# Side-chain swaps in a minibinder against an Actinomycetota stress responsive protein

The target was a stress responsive protein from Actinomycetota.

Target sequence: MIKHIVAWNFADEAEGADKATNVALAAKALRELPDKVPGILEFEVITPQDGLDTSFDLALYSVFTDADALSGYAVHPAHLPVVALIKARVTGRSVIDYDPAESA

Starting binder sequence: SLLDYMGDPDAFLERFAEFVGLSVDRLVRNLPDMPAEVFIRNVLGLDPDDPRARRFREEFFPRLRERIEERRRRQ

Structure prediction before any mutation:
């Protein structure tokens, strides 16, 4: 079991749209992936909530069957256009992957 | 851009691995068989009618596929 946690910050404007529009586009595209990509156990797309602190504009909490499932997701044909969409709109990406069974 | 690496399969694989957030070895092991059109549209961001898309499909993609298979045999 591998947990894949990603966070992004978005440009104020990109691809002819403002930040709020681009975050919504990315979130929508991400939320469609569990129906198309095998090996996803959990897939939570997170946008900032009113009244709670955030350092990021968008985040993903996801859980995969194993490391091969995570790698297969990364290169899956359904995922590739989502990678391109997000990369065109963001200023930064942070990621951490871990196996909860290996936590000290 | 990945377009700049259409002359060197190994350099292309390194940039593609970076694009998807994998090591090259994990990329090569896990990359599904997919037509050149998936790369053209989703990785290169080109229309299928773009002359660069034709060059990728006809000249580069066969070399890339051959290099991927060669690297898999060494894993």
């Amino acid at each position: 079991m591998i947990k894949h946690i990603v966070a992004w910050n978005f440009a104020d404007e990109a691809e002819g749209a403002d930040k709020a529009t681009n975050v919504a586009l990315a979130a929508k595209a991400l939320r469609e992936l569990p129906d198309k990509v095998p090996g996803i156990l959990e897939f939570e797309v997170i946008t900032p909530q009113d009244g709670l602190d955030t350092s990021f504009d968008l985040a993903l909490y996801s859980v995969f069957t194993d490391a091969d499932a995570l790698s297969g997701y990364a290169v899956h044909p359904a995922h590739l256009p989502v990678v391109a969409l997000i990369k065109a709109r963001v200023t930064g990406r942070s990621v951490i992957d871990y196996d909860p069974a290996e936590s000290a | 851009s990945l377009l700049d690496y259409m002359g060197d399969p190994d350099a292309f694989l390194e940039r593609f691995a970076e694009f998807v957030g994998l090591s090259v070895d994990r990329l090569v092991r896990n990359l599904p068989d997919m037509p050149a059109e998936v790369f053209i549209r989703n990785v290169l961001g080109l229309d299928p009618d773009d002359p660069r898309a034709r060059r990728f499909r006809e000249e580069f993609f066969p070399r890339l596929r051959e290099r991927i298979e060669e690297r898999r045999r060494r894993q």

All structures and effects on binding described here were computed, and none was measured experimentally.

## 1. Candidate p.Arg26Asn, p.Pro32Asp

Variant p.Arg26Asn with p.Pro32Asp had lower predicted affinity than the starting binder, which remained the parent sequence. The binder's loop residue Pro32 had rested on target Val75 and Pro77, whereas Asp32 found no stable partner, plausibly because a carboxylate suits that nonpolar surface poorly. Position 26, in binder helix 3, only grazed the target with either side chain.

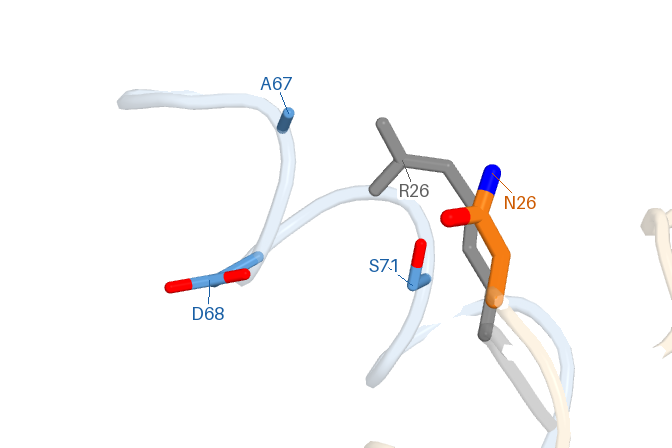
Swap p.Arg26Asn, with the old side chain gray, the new one orange, and target Ala67, Asp68 and Ser71 blue. Only one of the repeated predictions is pictured each time, with dashes for its possible hydrogen bonds; only those that persist from model to model count as bonds in the text.

## 2. Candidate p.Leu2Phe, p.Asn30His

Relative to the parent sequence, p.Leu2Phe with p.Asn30His was predicted to bind better, and both swaps were carried forward. In helix 3, His30 kept asparagine's contact with target Ser71 and also reached Asp68, while binder Arg26 gained a hydrogen bond to Ser71. Position 2, in helix 1, made no lasting target contact before or after, so the histidine ring was the likelier contributor, though it was not tested alone.

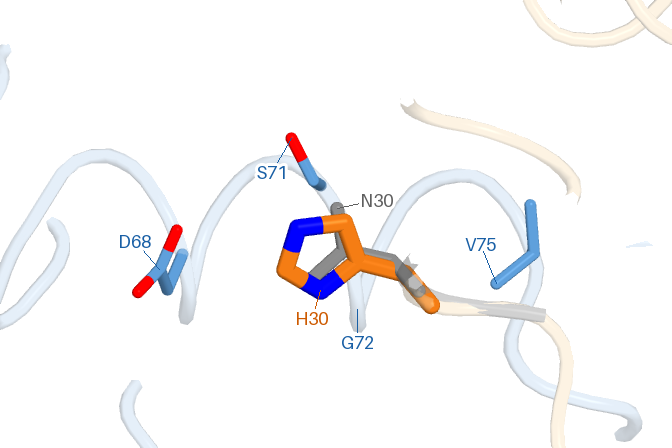
Swap p.Asn30His with target Asp68, Ser71, Gly72 and Val75.

## 3. Candidate p.Leu31Val, p.Val43His

After p.Leu31Val and p.Val43His, predicted binding deteriorated sharply, and neither swap was kept. The binder's loop residue Leu31 had lain against target Val75, and Val43 in helix 4 had brushed target Leu80. The candidate could not be placed reliably on the target, so no new contacts were available to explain the loss.

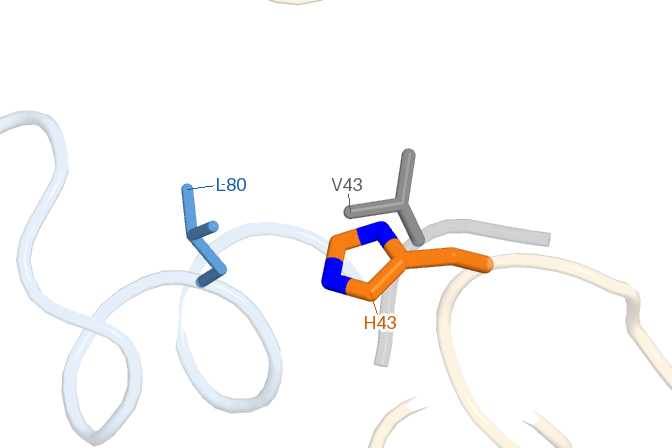
Swap p.Val43His with target Leu80.

## 4. Candidate p.Pro32Ser, p.Val43Pro

Variant p.Pro32Ser with p.Val43Pro had much lower computed affinity than the parent sequence and was dropped. Ser32 lost proline's packing against target Val75 and Pro77, and binder Leu31 and Met34 came away from target Val75 and Leu80, respectively. Pro43 still skimmed Leu80 but, lacking a backbone amide hydrogen, may have disturbed helix 4.

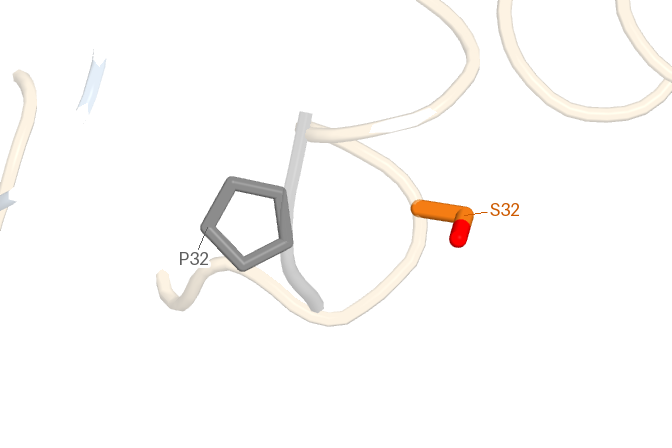
Swap p.Pro32Ser, with the old binder laid onto the new pose and no target residue near enough to draw.

## 5. Candidate p.Asn42Met, p.Val43Trp

Relative to the parent sequence, p.Asn42Met with p.Val43Trp was expected to bind far worse and was not retained. In helix 4, Met42 met target Pro81 as asparagine had, while Trp43 lost valine's faint contact with target Leu80. The indole may have been too bulky, but these small contact changes did not explain so large a decline.

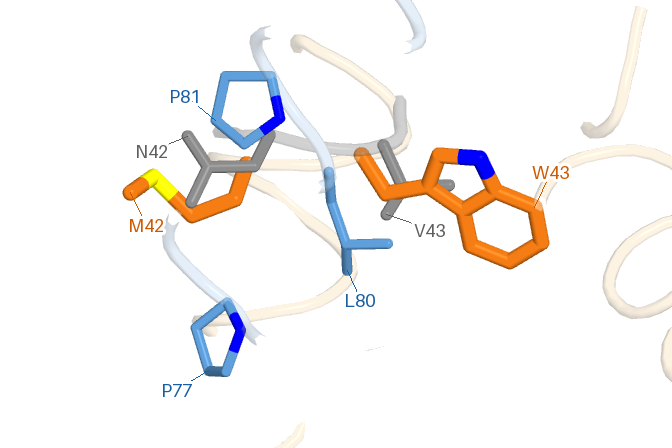
Swaps p.Asn42Met and p.Val43Trp with target Pro77, Leu80 and Pro81.

## 6. Candidate p.Val38Met, p.Asn42Tyr

After p.Val38Met and p.Asn42Tyr, modelled binding improved, and both helix 4 swaps entered the parent sequence. Met38 settled against target Pro77, which valine had scarcely reached, and Tyr42 covered target Leu80 as well as Pro81. Together, the larger side chains probably buried more of this nonpolar patch.

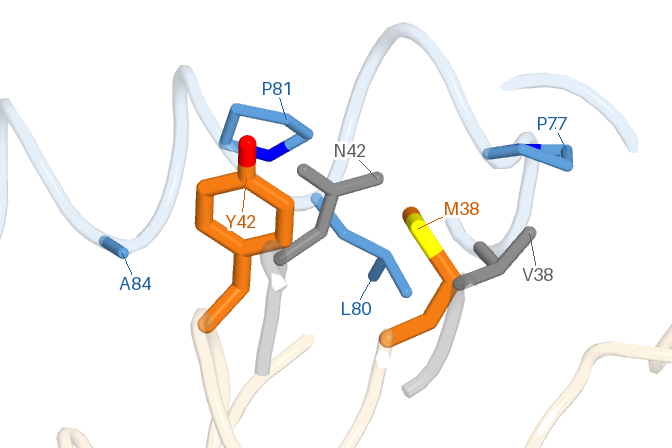
Swaps p.Asn42Tyr and p.Val38Met with target Pro77, Leu80, Pro81 and Ala84.

## 7. Candidate p.Leu22Val, p.His30Trp

Variant p.Leu22Val with p.His30Trp had predicted affinity similar to that of the parent sequence and was not adopted. Trp30 met target Asp68 and Ser71 as histidine had, while loop residue Val22 kept Ser71 but gave up target Ala74. Binder Phe19 and Tyr42 gained target Leu80 and Ala84, respectively, perhaps offsetting losses such as binder Leu31's contact with target Val75.

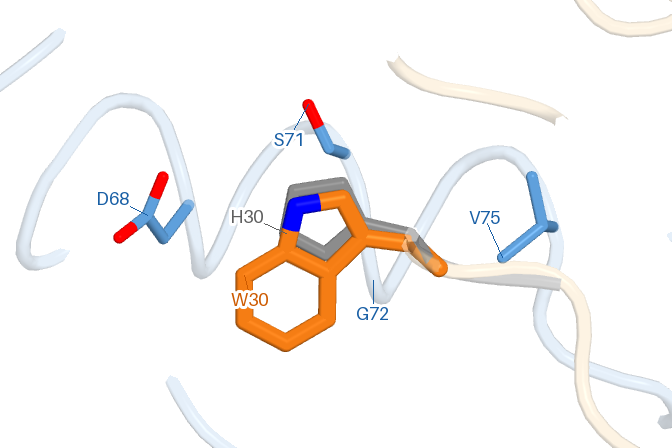
Swap p.His30Trp with target Asp68, Ser71, Gly72 and Val75.

## 8. Candidate p.Phe16Val, p.Leu22Tyr

Relative to the parent sequence, p.Phe16Val with p.Leu22Tyr was predicted to bind far worse and was discarded. Phe16, in helix 2, had covered target Leu80, and Leu22 had sat against target Ser71 and Ala74. Removing one ring or adding the other could have spoiled the fit, but the modelled complex was too uncertain to tell.

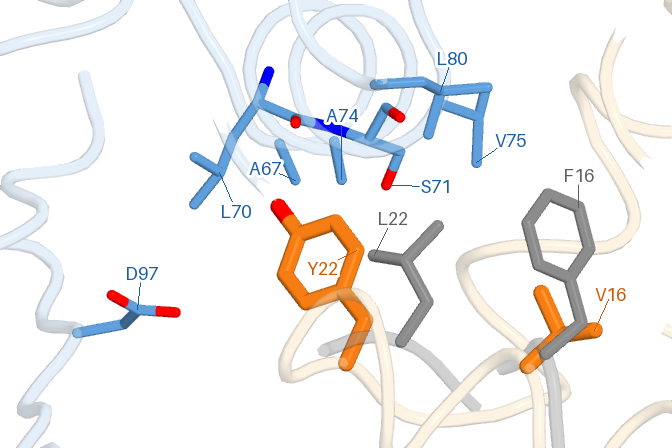
Swaps p.Leu22Tyr and p.Phe16Val with target residues including Ser71, Ala74, Val75 and Leu80.

## 9. Candidate p.Leu22Gly, p.Leu31Val

After p.Leu22Gly and p.Leu31Val, computed binding deteriorated greatly, leaving the parent sequence unchanged. Val31 still reached target Val75, but Gly22 lost target Ser71 and Ala74. Binder Arg26 also lost its salt bridge to target Asp68 and its hydrogen bonds to Ser71 and the Ala67 backbone. A flexible glycine may have loosened the loop leading into helix 3.

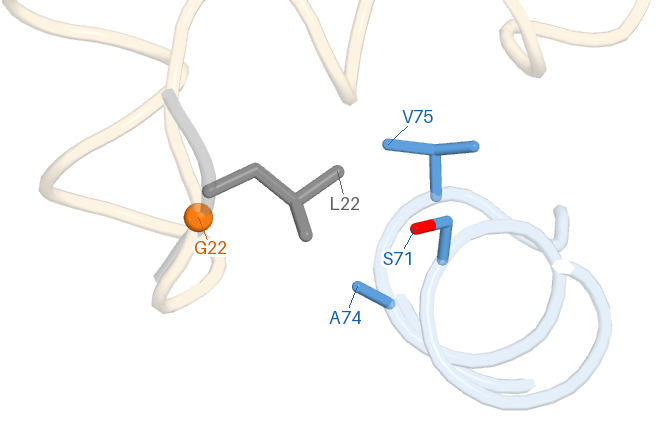
Swap p.Leu22Gly with target Ser71, Ala74 and Val75.

## 10. Candidate p.His30Arg, p.Tyr42Glu

Variant p.His30Arg with p.Tyr42Glu had far lower predicted affinity than the parent sequence and was set aside. Arg30 formed a salt bridge with target Asp68 and a hydrogen bond to its backbone, but binder Arg26 lost its own bonds to Asp68 and Ser71, suggesting competition between the arginines. Glu42 hardly engaged target Leu80 and Pro81, a nonpolar surface that tyrosine had covered.

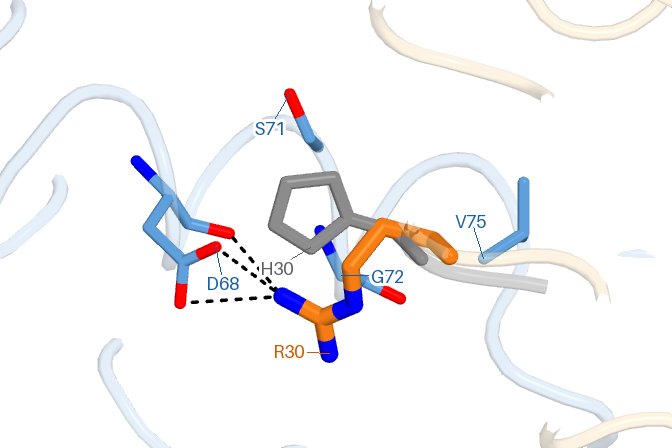
Swap p.His30Arg with target Asp68, Ser71, Gly72 and Val75.

## 11. Candidate p.Phe19His, p.Leu22Tyr

Relative to the parent sequence, p.Phe19His with p.Leu22Tyr was expected to bind much worse and was not kept. Phe19, in helix 2, had spanned target Val83, Ala84 and Lys87. His19 instead lay on target Leu80, with a backbone hydrogen bond to Lys87. Tyr22 added target Val75 to leucine's contacts, but binder Arg26 lost its salt bridge, consistent with an unfavorable shift of the binder.

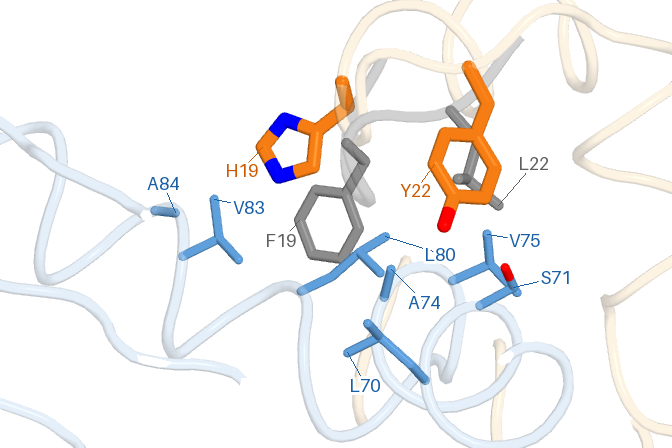
Swaps p.Phe19His and p.Leu22Tyr, with the old binder laid onto the new pose, beside target residues including Ser71, Val75, Leu80 and Val83.

## 12. Candidate p.Leu22Gln, p.Leu31His

After p.Leu22Gln and p.Leu31His, modelled binding deteriorated steeply, and both swaps were dropped. Each kept its leucine's packing partners and added hydrogen bonding, Gln22 to target Ser71 and His31 to the backbone of target Ser71 and Gly72. However, binder Pro32 left target Val75 and Pro77, and binder Met34 also left Pro77. The polar gains apparently could not repay the lost nonpolar packing.

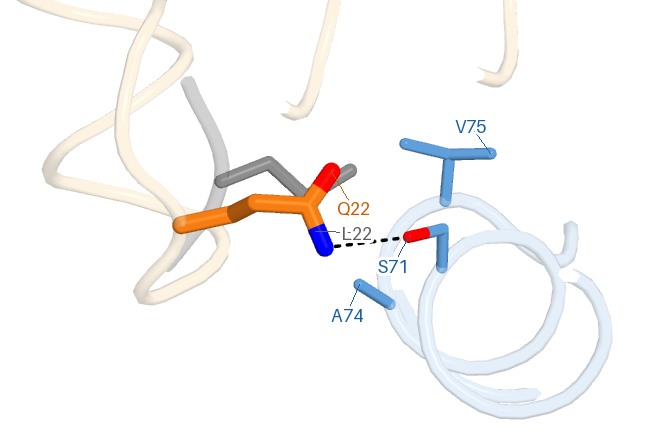
Swap p.Leu22Gln with target Ser71, Ala74 and Val75.

## 13. Candidate p.Leu22Val, p.Gly45Asp

Variant p.Leu22Val with p.Gly45Asp had higher predicted affinity than the parent sequence and replaced it. Val22 only skimmed target Ser71, Ala74 and Val75, and loop position 45 had no stable target contact in either form. Elsewhere, binder Phe19, Arg26 and Leu27 gained packing against target Leu80, Ser71 and Val75, respectively. Valine may have let these residues settle closer, but its neutral result alongside Trp30 in candidate 7 left the credit unresolved.

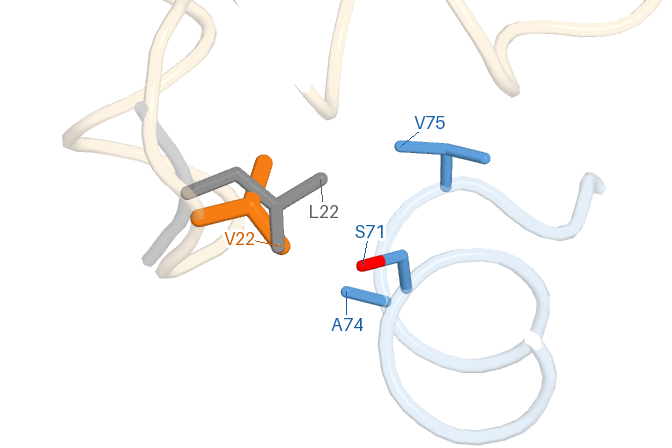
Swap p.Leu22Val with target Ser71, Ala74 and Val75.

## 14. Candidate p.Leu27Val, p.Tyr42Glu

Relative to the parent sequence, p.Leu27Val with p.Tyr42Glu was predicted to bind far worse and was discarded. In helix 3, the shorter Val27 scarcely reached target Val75, on which leucine had rested. Glu42 kept target Pro81 but lost Leu80 and Ala84. Both swaps probably reduced nonpolar burial.

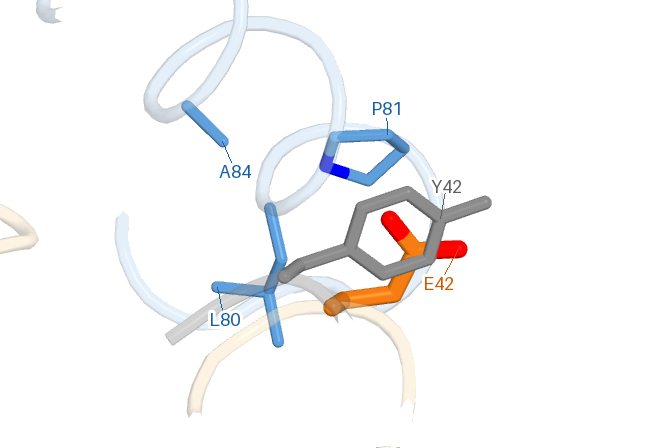
Swap p.Tyr42Glu with target Leu80, Pro81 and Ala84.

## 15. Candidate p.Arg26Lys, p.Leu27Ile

After p.Arg26Lys and p.Leu27Ile, computed binding deteriorated, and the parent sequence stood. Lys26 still touched target Ser71 but lacked arginine's hydrogen bond to it, salt bridge to Asp68 and packing against Ala67. Ile27 only brushed target Val75. Charge and hydrophobicity were conserved, so side-chain reach and shape seemed to matter.

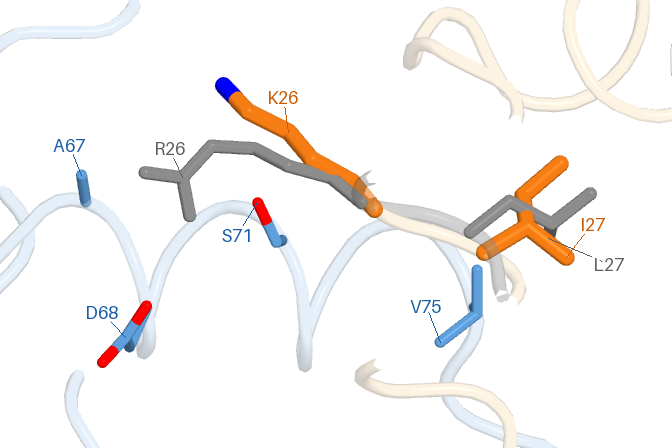
Swaps p.Arg26Lys and p.Leu27Ile with target Ala67, Asp68, Ser71 and Val75.

## 16. Candidate p.Val20His, p.Arg26Lys

Variant p.Val20His with p.Arg26Lys had much lower modelled affinity than the parent sequence and was not retained. In helix 2, where valine had made only glancing contacts, His20 pressed against target Val75 and Leu80 and hydrogen-bonded to the Ala74 backbone. Lys26, however, held no lasting contact, and binder Pro32 lost target Val75 and Pro77. The larger histidine may have pushed the binder out of position.

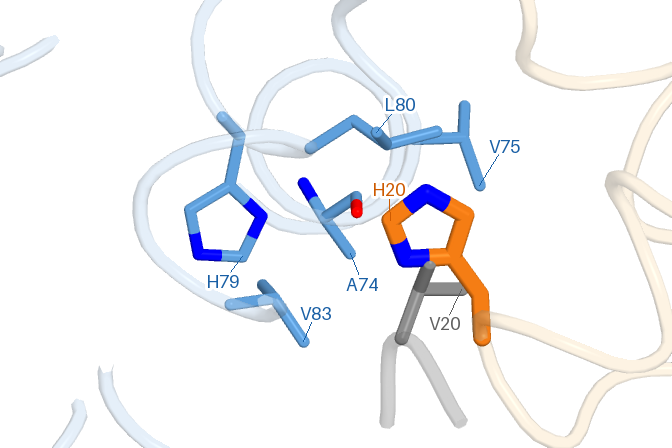
Swap p.Val20His with target Ala74, Val75, His79, Leu80 and Val83.

## 17. Candidate p.Phe16His, p.Arg26Val

Relative to the parent sequence, p.Phe16His with p.Arg26Val was expected to bind worse and was dropped. The more polar His16 retained little of phenylalanine's contact with target Leu80. Val26 lay against target Ser71 but could supply neither arginine's hydrogen bond nor its salt bridge. Either loss could have contributed.

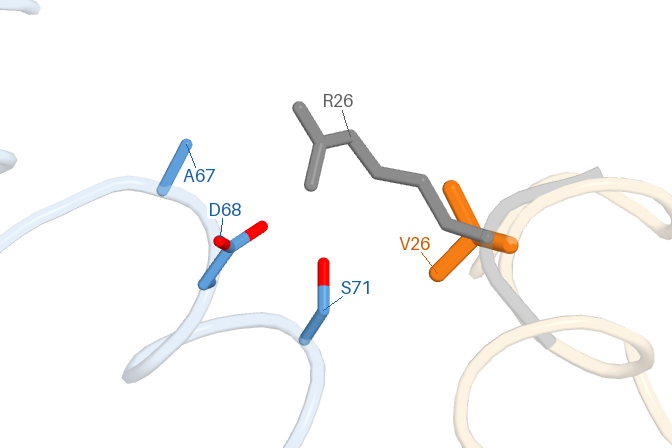
Swap p.Arg26Val with target Ala67, Asp68 and Ser71.

## Final design and target preferences

Candidate 13 was the best design and was predicted to bind far better than the starting binder. It carried p.Leu2Phe, p.Leu22Val, p.Asn30His, p.Val38Met, p.Asn42Tyr and p.Gly45Asp.

Final binder sequence: SFLDYMGDPDAFLERFAEFVGVSVDRLVRHLPDMPAEMFIRYVLDLDPDDPRARRFREEFFPRLRERIEERRRRQ

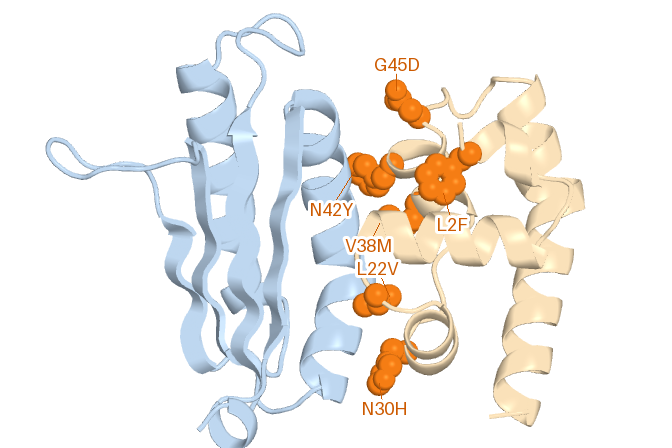
The final complex, with the target pale blue, the binder pale orange and side chains that differ from the start as orange spheres.

The predictions favored broad nonpolar coverage of the target's helical surface around Val75, Pro77 and Leu80. Binder Phe16, Phe19 and Tyr42 supplied aromatic rings around Leu80, supported by the small Val43, with Phe19 extending to target Val83, Ala84 and Lys87, and Tyr42 to Pro81 and Ala84. Binder Leu27 and Pro32 covered Val75, while Pro32, Met34 and Met38 covered Pro77. At the polar edge formed by target Asp68 and Ser71, the preferred arrangement was arginine at binder position 26 beside a ring such as histidine at 30. Position 22 accommodated a modest aliphatic side chain, valine or leucine.

Because swaps came in pairs, these single-position preferences remained inferences. The predictions disfavored candidates that placed acidic residues at binder positions 32 or 42, removed the phenylalanines at 16 or 19, put glycine, glutamine or tyrosine at 22, or replaced Arg26, Leu27, Leu31 or Val43. They also favored preserving the existing packing over trading it for new hydrogen bonds or salt bridges.